# A minibinder against a Bacillota HD domain-containing protein

A methionine at the very start of the target chain marks this site, a mostly helical surface where aliphatic side chains lie among charged ones. The target is an HD domain-containing protein from Bacillota, possibly a single domain of it. All structures here are predictions, and every effect on binding is computed from them rather than measured.

Target sequence: MNRIKKILHHKIYLDCLQKLKEFEKDREFCKHTLEHFIDVARIMYIMALENDDNIDKELIYAAGLLHDVGRVKEYENGTPHNIAGLDIIRKIMNDAGFYENEINQVLNAVENHRDENGGRDLLSKYLYEADKKSRNCFCCMAYDKCKWSEEEKNRSITK

Starting binder: PEVADVDALNYEMLVIKFWDDQRGMFQYVVMYRRTDTGDPRAGTLYANDDDELYAQLRARGLLN

Co-folded model of the target and the binder:
């Protein structure tokens, strides 16, 4: 987990977390916080273990931690967050000591994580599913206002 | 935001400190894992300063 610690100490990453907190100060639900990103990464890792996949743990956690950093630019200028963050992710992962093939896997997963049919690789599939599964709908104060259907909501704990 | 590694007996621990305007105090996101079991967890605590945070962590058994 040494490379994950480097991400969490990275100035650009910390600035992204602060800006998300500021932009979302009045958001009622599904705030983009470090707790959320860790939940996504943990669920991704659980899925990999349950399926006996040999994906590097640090790669999974990098994807979970970094997947929404592009929301800062989306808030600032409207560029879709799945695209807007790719340069930032590349810089953070490079500075943390990830290899180019690892960086490209995360960039691909992040670019496609908004589309159920987007990514074909395991990292992309896990990121998409874990992001959805991370919502605590069963205790959400905005349950009745949420745009998700009853079928989409996580009405119980599954991971 | 300030980040610090916290010296804890049985845990690798990292704390990220944010100012919370709505509460008028600091929000601390605490990431920790047991050194022997490995999986990180994160939680949020609110305190007026680092000393209050550490008192809360001790009360939870996360610091010695």
């Amino acid at each position: 987990m040494n490379r994950i610690k480097k991400i969490l100490h990275h100035k650009i990453y910390l600035d992204c977390l602060q800006k998300l907190k500021e932009f979302e100060k009045d958001r009622e639900f599904c705030k983009h916080t470090l707790e959320h990103f860790i939940d996504v990464a943990r669920i991704m890792y659980i899925m990999a273990l349950e399926n006996d996949d040999n994906i590097d743990k640090e790669l999974i956690y990098a994807a979970g931690l970094l997947h929404d950093v592009g929301r800062v630019k989306e808030y600032e200028n409207g560029t879709p967050h799945n695209i807007a963050g790719l340069d930032i992710i590349r810089k953070i992962m490079n500075d943390a000591g990830f290899y180019e093939n690892e960086i490209n896997q995360v960039l691909n997963a992040v670019e496609n994580h908004r589309d159920e049919n987007g990514g074909r690789d395991l990292l992309s599939k896990y990121l998409y599913e874990a992001d959805k599964k991370s919502r605590n709908c069963f205790c959400c104060m905005a349950y009745d206002k949420c745009k998700w259907s009853e079928e989409e909501k996580n009405r119980s704990i599954t991971k | 935001p300030e980040v610090a590694d916290v010296d804890a007996l049985n845990y690798e621990m990292l704390v990220i400190k944010f100012w919370d305007d709505q509460r008028g105090m600091f929000q601390y996101v605490v990431m920790y894992r047991r050194t022997d079991t490995g999986d990180p967890r994160a939680g949020t605590l609110y305190a007026n300063d680092d000393d209050e945070l550490y008192a809360q962590l001790r009360a939870r058994g996360l610091l010695n």

Each mutant is built on and compared with the parent, the best design so far. The starting binder has no reliably predicted position on the target.

## The binder's strands and N-terminus

Gly43Ile, in strand 4 of the binder, is predicted to be neutral. It puts a branched hydrophobic side chain where there was none, but neither version is placed with confidence, so there are no contacts to compare. The parent stays.

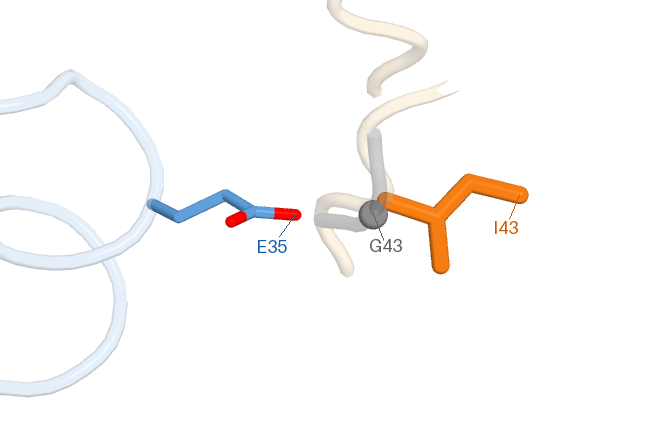
Binder Gly43Ile near target Glu35, with the old residue in gray, the new one in orange and the target's residues in blue. Throughout, dashed lines are the polar contacts of just the one model drawn; the text counts only contacts that most of the models share.

In strand 1, Asp5Asn is predicted to be deleterious and is dropped. The binder loses a negative charge while keeping nearly the same shape. Without a trustworthy pose for either design, the cause remains open.

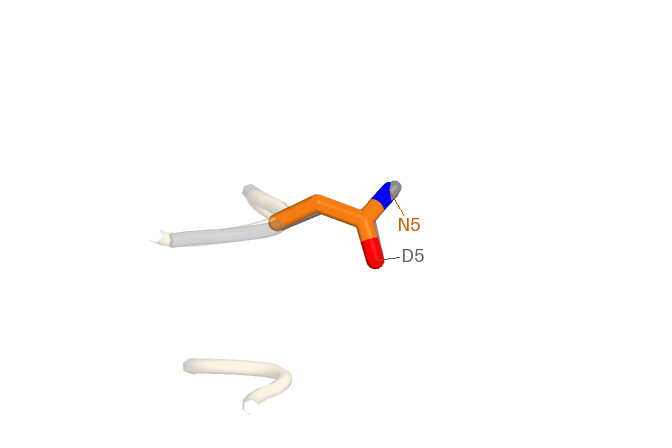
Binder Asp5Asn, with the old binder laid onto the new pose and no target residue close enough to draw.

The double mutant Pro1Thr and Gln27Asp is also predicted to be deleterious. It makes the binder's N-terminus more flexible and adds an acid to strand 3. The binding mode is still uncertain, so neither mutation can be singled out, and neither is kept.

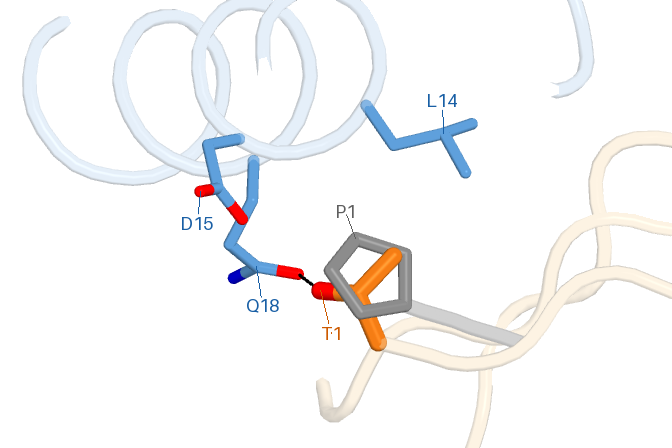
Binder Pro1Thr with target Leu14, Asp15 and Gln18.

For Thr44Ser, in strand 4, the prediction is neutral and the parent is unchanged. Serine keeps the hydroxyl and gives up a methyl group, which leaves the binder's placement as doubtful as before.

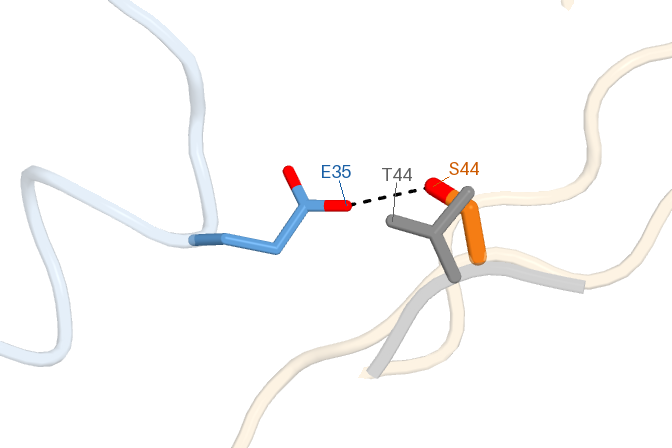
Binder Thr44Ser beside target Glu35.

Leu14Val, in the binder's strand 2, is predicted to be beneficial, and this mutant becomes the parent. The binder now takes a defined position, with its Val14 resting against target Lys5 and Leu8. Valine is shorter than leucine and favors strands, so it may let the sheet lie closer to this helix.

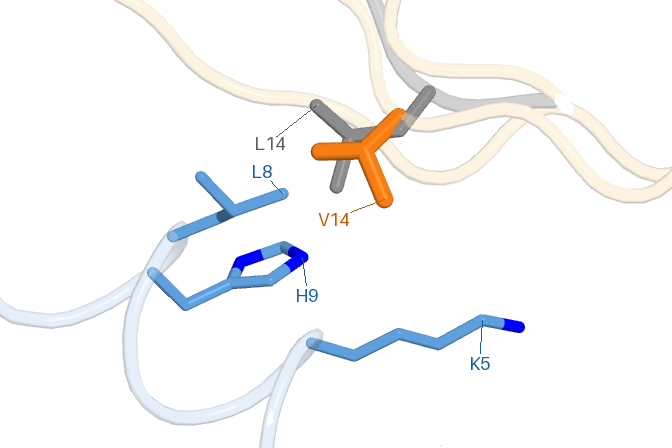
Binder Leu14Val with target Lys5, Leu8 and His9.

## Around target Tyr61, Glu35 and Lys21

The loop mutation Pro40Val is predicted to be strongly deleterious and is discarded. The parent's proline lies against target Met1 and Tyr61, whereas the mutant can no longer be placed reliably. The rigid ring may steady a loop on which this particular parent depends.

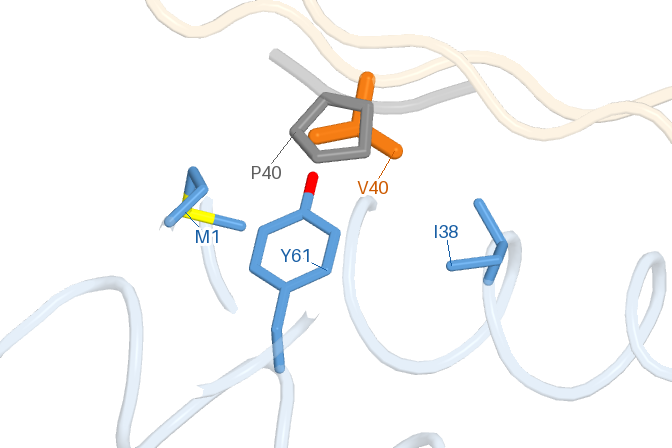
Binder Pro40Val laid onto the parent's pose, with target Met1, Ile38 and Tyr61.

Gly43Arg is likewise predicted to be strongly deleterious, so glycine stays. Binder Gly43 only grazes target Glu35. Arginine could in principle pair with that acid, yet the pose becomes uncertain, perhaps because a long, positively charged side chain is hard to accommodate here.

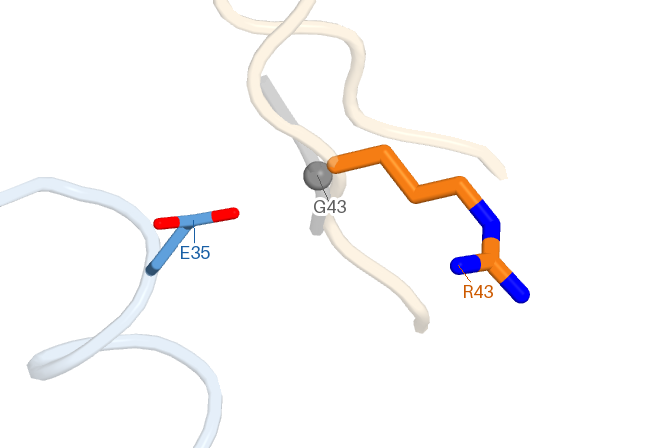
Binder Gly43Arg laid onto the parent's pose, beside target Glu35.

A strongly deleterious effect is predicted for Asp20Ile in strand 2, and it is not kept. Binder Asp20 forms a salt bridge with target Lys21. Isoleucine cannot supply that charge, and the mutant has no dependable pose, suggesting that the ion pair helps orient the binder.

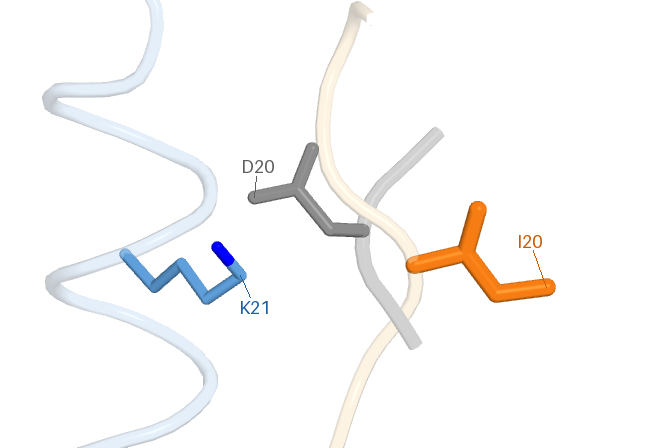
Binder Asp20Ile laid onto the parent's pose, beside target Lys21.

## The target's N-terminal stretch

Arg33Glu, in strand 3, is predicted to be beneficial and is carried forward. The arginine leans on target Met1, while the glutamate makes a hydrogen bond to that residue's backbone. An acid plausibly suits the positively charged start of the target chain better than a base does.

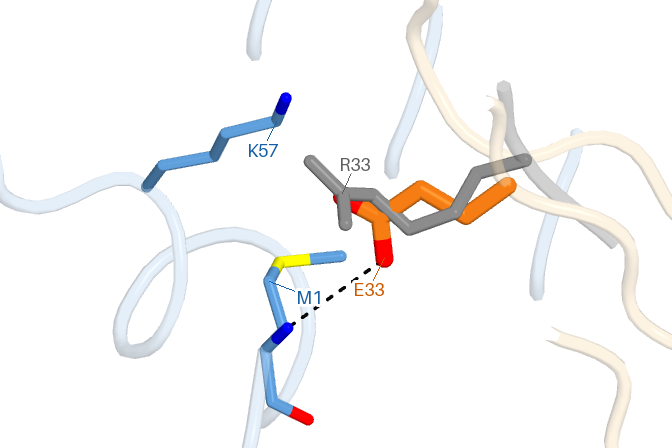
Binder Arg33Glu with target Met1 and Lys57.

Together, Ala4Trp and Met31Trp are predicted to be beneficial, and both enter the parent. In strand 3, binder Met31 contacts target Ile4, Leu8 and Ile38; tryptophan keeps these and also reaches Met1 and Leu65. In strand 1, binder position 4 only brushes target His9 before and after, while binder Asp5 stops packing against that histidine. Fuller coverage of the hydrophobic patch is a plausible explanation, but no mutant separates the two changes.

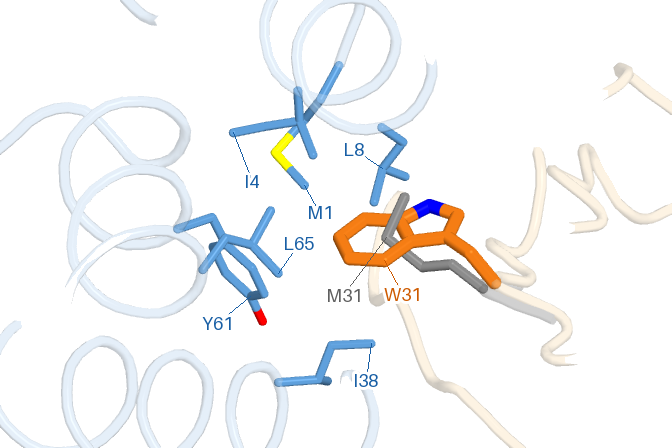
Binder Met31Trp with target Met1, Ile4, Leu8, Ile38, Tyr61 and Leu65.

Pro1Asp combined with Gly43Asn is predicted to be neutral, and neither is adopted. Binder Pro1 sits against target Leu14 and Gln18, whereas aspartate only skims Gln18. Asparagine, like glycine, scarcely reaches target Glu35. Binder Phe18 and Gln27 also lose their contacts with target Lys21, so the contacts alone do not explain why the mutant holds level.

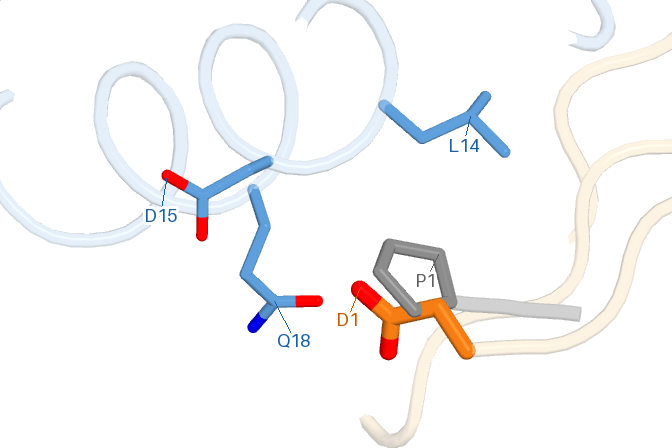
Binder Pro1Asp with target Leu14, Asp15 and Gln18.

Phe18Val, in strand 2, is predicted to be neutral too, leaving the parent as it is. The phenyl ring covers target Leu17, Gln18 and Lys21. Valine gives up Leu17, and the hydrogen bond from binder Gln27 to target Lys21 disappears. A smaller hydrophobic side chain appears sufficient here.

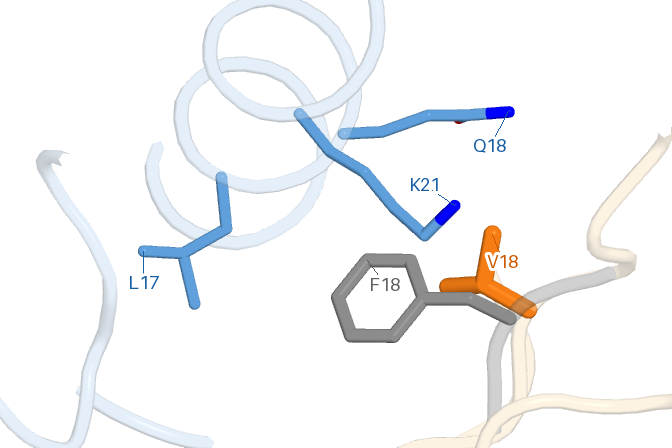
Binder Phe18Val with target Leu17, Gln18 and Lys21.

## Binder strand 4 and the preceding loop

On the current parent, Gly43Ile is predicted to be beneficial and is retained. Isoleucine makes only glancing contact with target Glu35, as glycine does. Elsewhere, binder Asp20 gains packing against target Lys21, and binder Trp31 loses target Leu65. Local contacts do not explain the gain, though isoleucine may stiffen the strand. Its neutral result in the starting binder suggests that the benefit depends on the rest of the design.

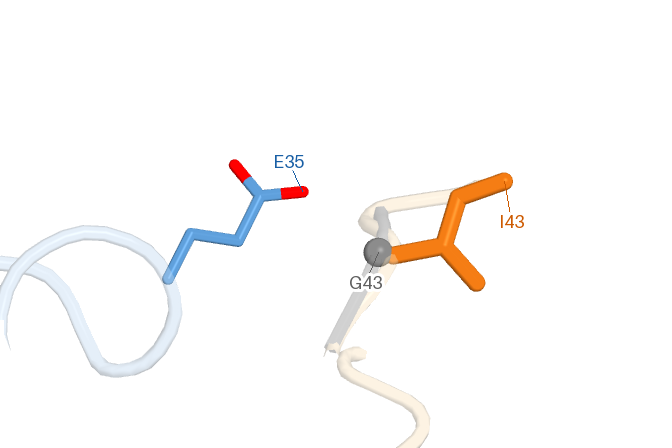
Binder Gly43Ile beside target Glu35.

Pro40Val, repeated in this background, is predicted to be neutral, and proline stays. Valine remains against target Tyr61 but lets go of Met1. The mutations accumulated since the earlier attempt may anchor the binder well enough that it relies less on the proline.

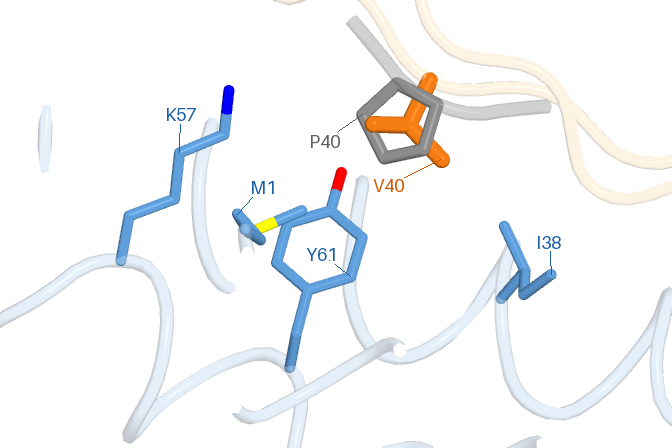
Binder Pro40Val with target Met1, Ile38, Lys57 and Tyr61.

In the same loop, Asp39Leu is predicted to be deleterious and is set aside. The aspartate lightly touches target Arg42 and Lys57, whereas leucine settles against target Tyr45. Meanwhile, binder Trp31 loses target Ile4 and binder Pro40 loses target Met1. The new contact may draw the binder off the hydrophobic patch, and removing an acid near basic residues may add to the cost.

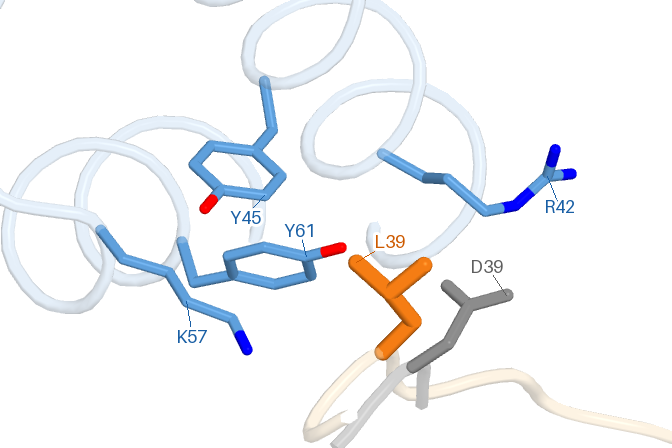
Binder Asp39Leu with target Arg42, Tyr45, Lys57 and Tyr61.

## Binder strands 2 and 3

The prediction for Glu12Asp, in strand 2, is neutral, so glutamate is kept. Binder Glu12 lies along target Lys5 and forms a salt bridge with it, while the shorter aspartate hardly reaches it. The direct bridge seems dispensable, although the charge, which both residues carry, may still matter.

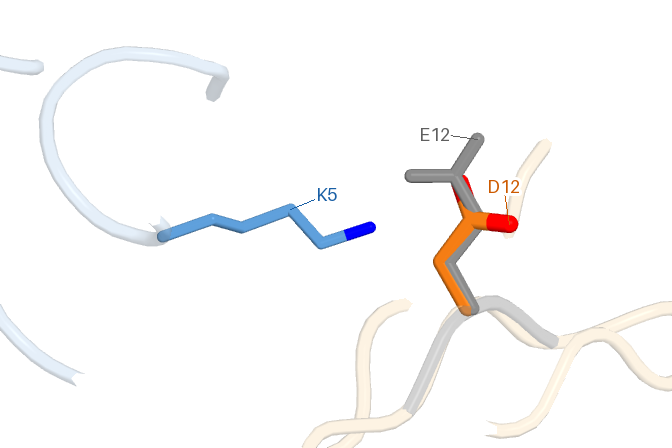
Binder Glu12Asp beside target Lys5.

Val29Asp, in strand 3, is predicted to be beneficial and is kept. Both side chains rest against target Leu34, which offers no obvious reason to prefer an acid. Binder Glu33 gains packing against target Met1, while binder Arg23 comes close to the like-charged target Lys21. Extra negative charge may complement this lysine-rich face, but the contacts do not settle the cause.

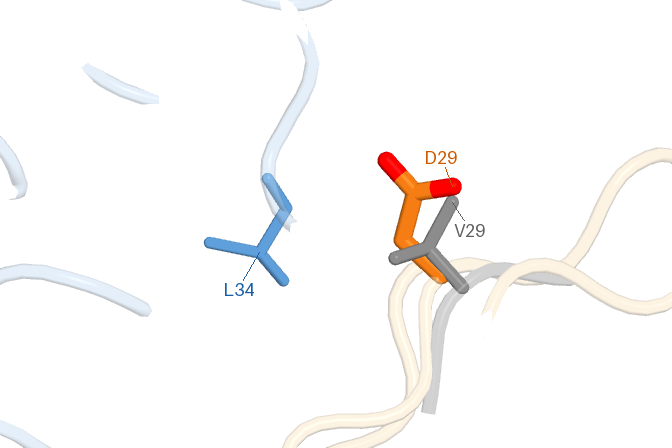
Binder Val29Asp beside target Leu34.

## The whole interface

The best design of the series carries Ala4Trp, Leu14Val, Val29Asp, Met31Trp, Arg33Glu and Gly43Ile. It ranks far above the start and has a confidently predicted interface.

Final binder: PEVWDVDALNYEMVVIKFWDDQRGMFQYDVWYERTDTGDPRAITLYANDDDELYAQLRARGLLN

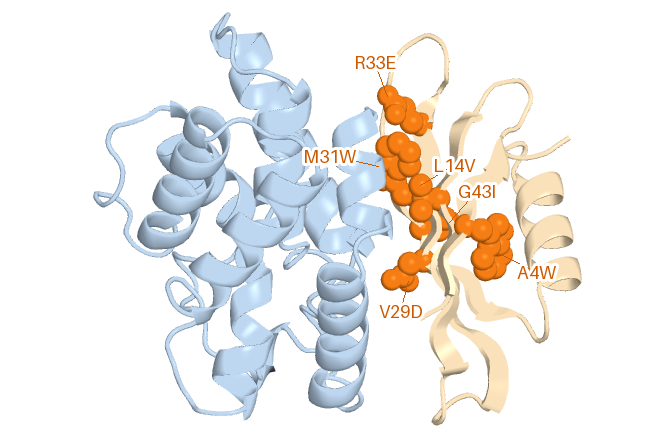
The final complex, with the target in pale blue, the binder in pale orange and side chains that differ from the start as orange spheres.

The predictions favor a sheet with a hydrophobic center laid across the target's helices. A compact valine at binder position 14 fits against target Lys5, Leu8 and His9. A large aromatic at binder position 31, tested only alongside Trp4, covers target Met1, Ile4, Leu8 and Ile38. Binder position 18 accepts phenylalanine or valine, and position 43 does best with isoleucine once the binder has a defined pose.

Around that center, the models favor acids: binder Asp20 paired with target Lys21, binder Glu33 beside the target's N-terminus, and aspartates at binder positions 29 and 39. Hydrogen bonds from binder Gln22 to target Lys25 and Asp26, and from binder Thr44 to target Glu35, add to the polar rim.

In the binder, the predictions argue against leucine at position 14, arginine at 43, and hydrophobic replacements for Asp20 or Asp39. Proline is the safer choice at position 40, since valine is tolerated there only in the more developed interface.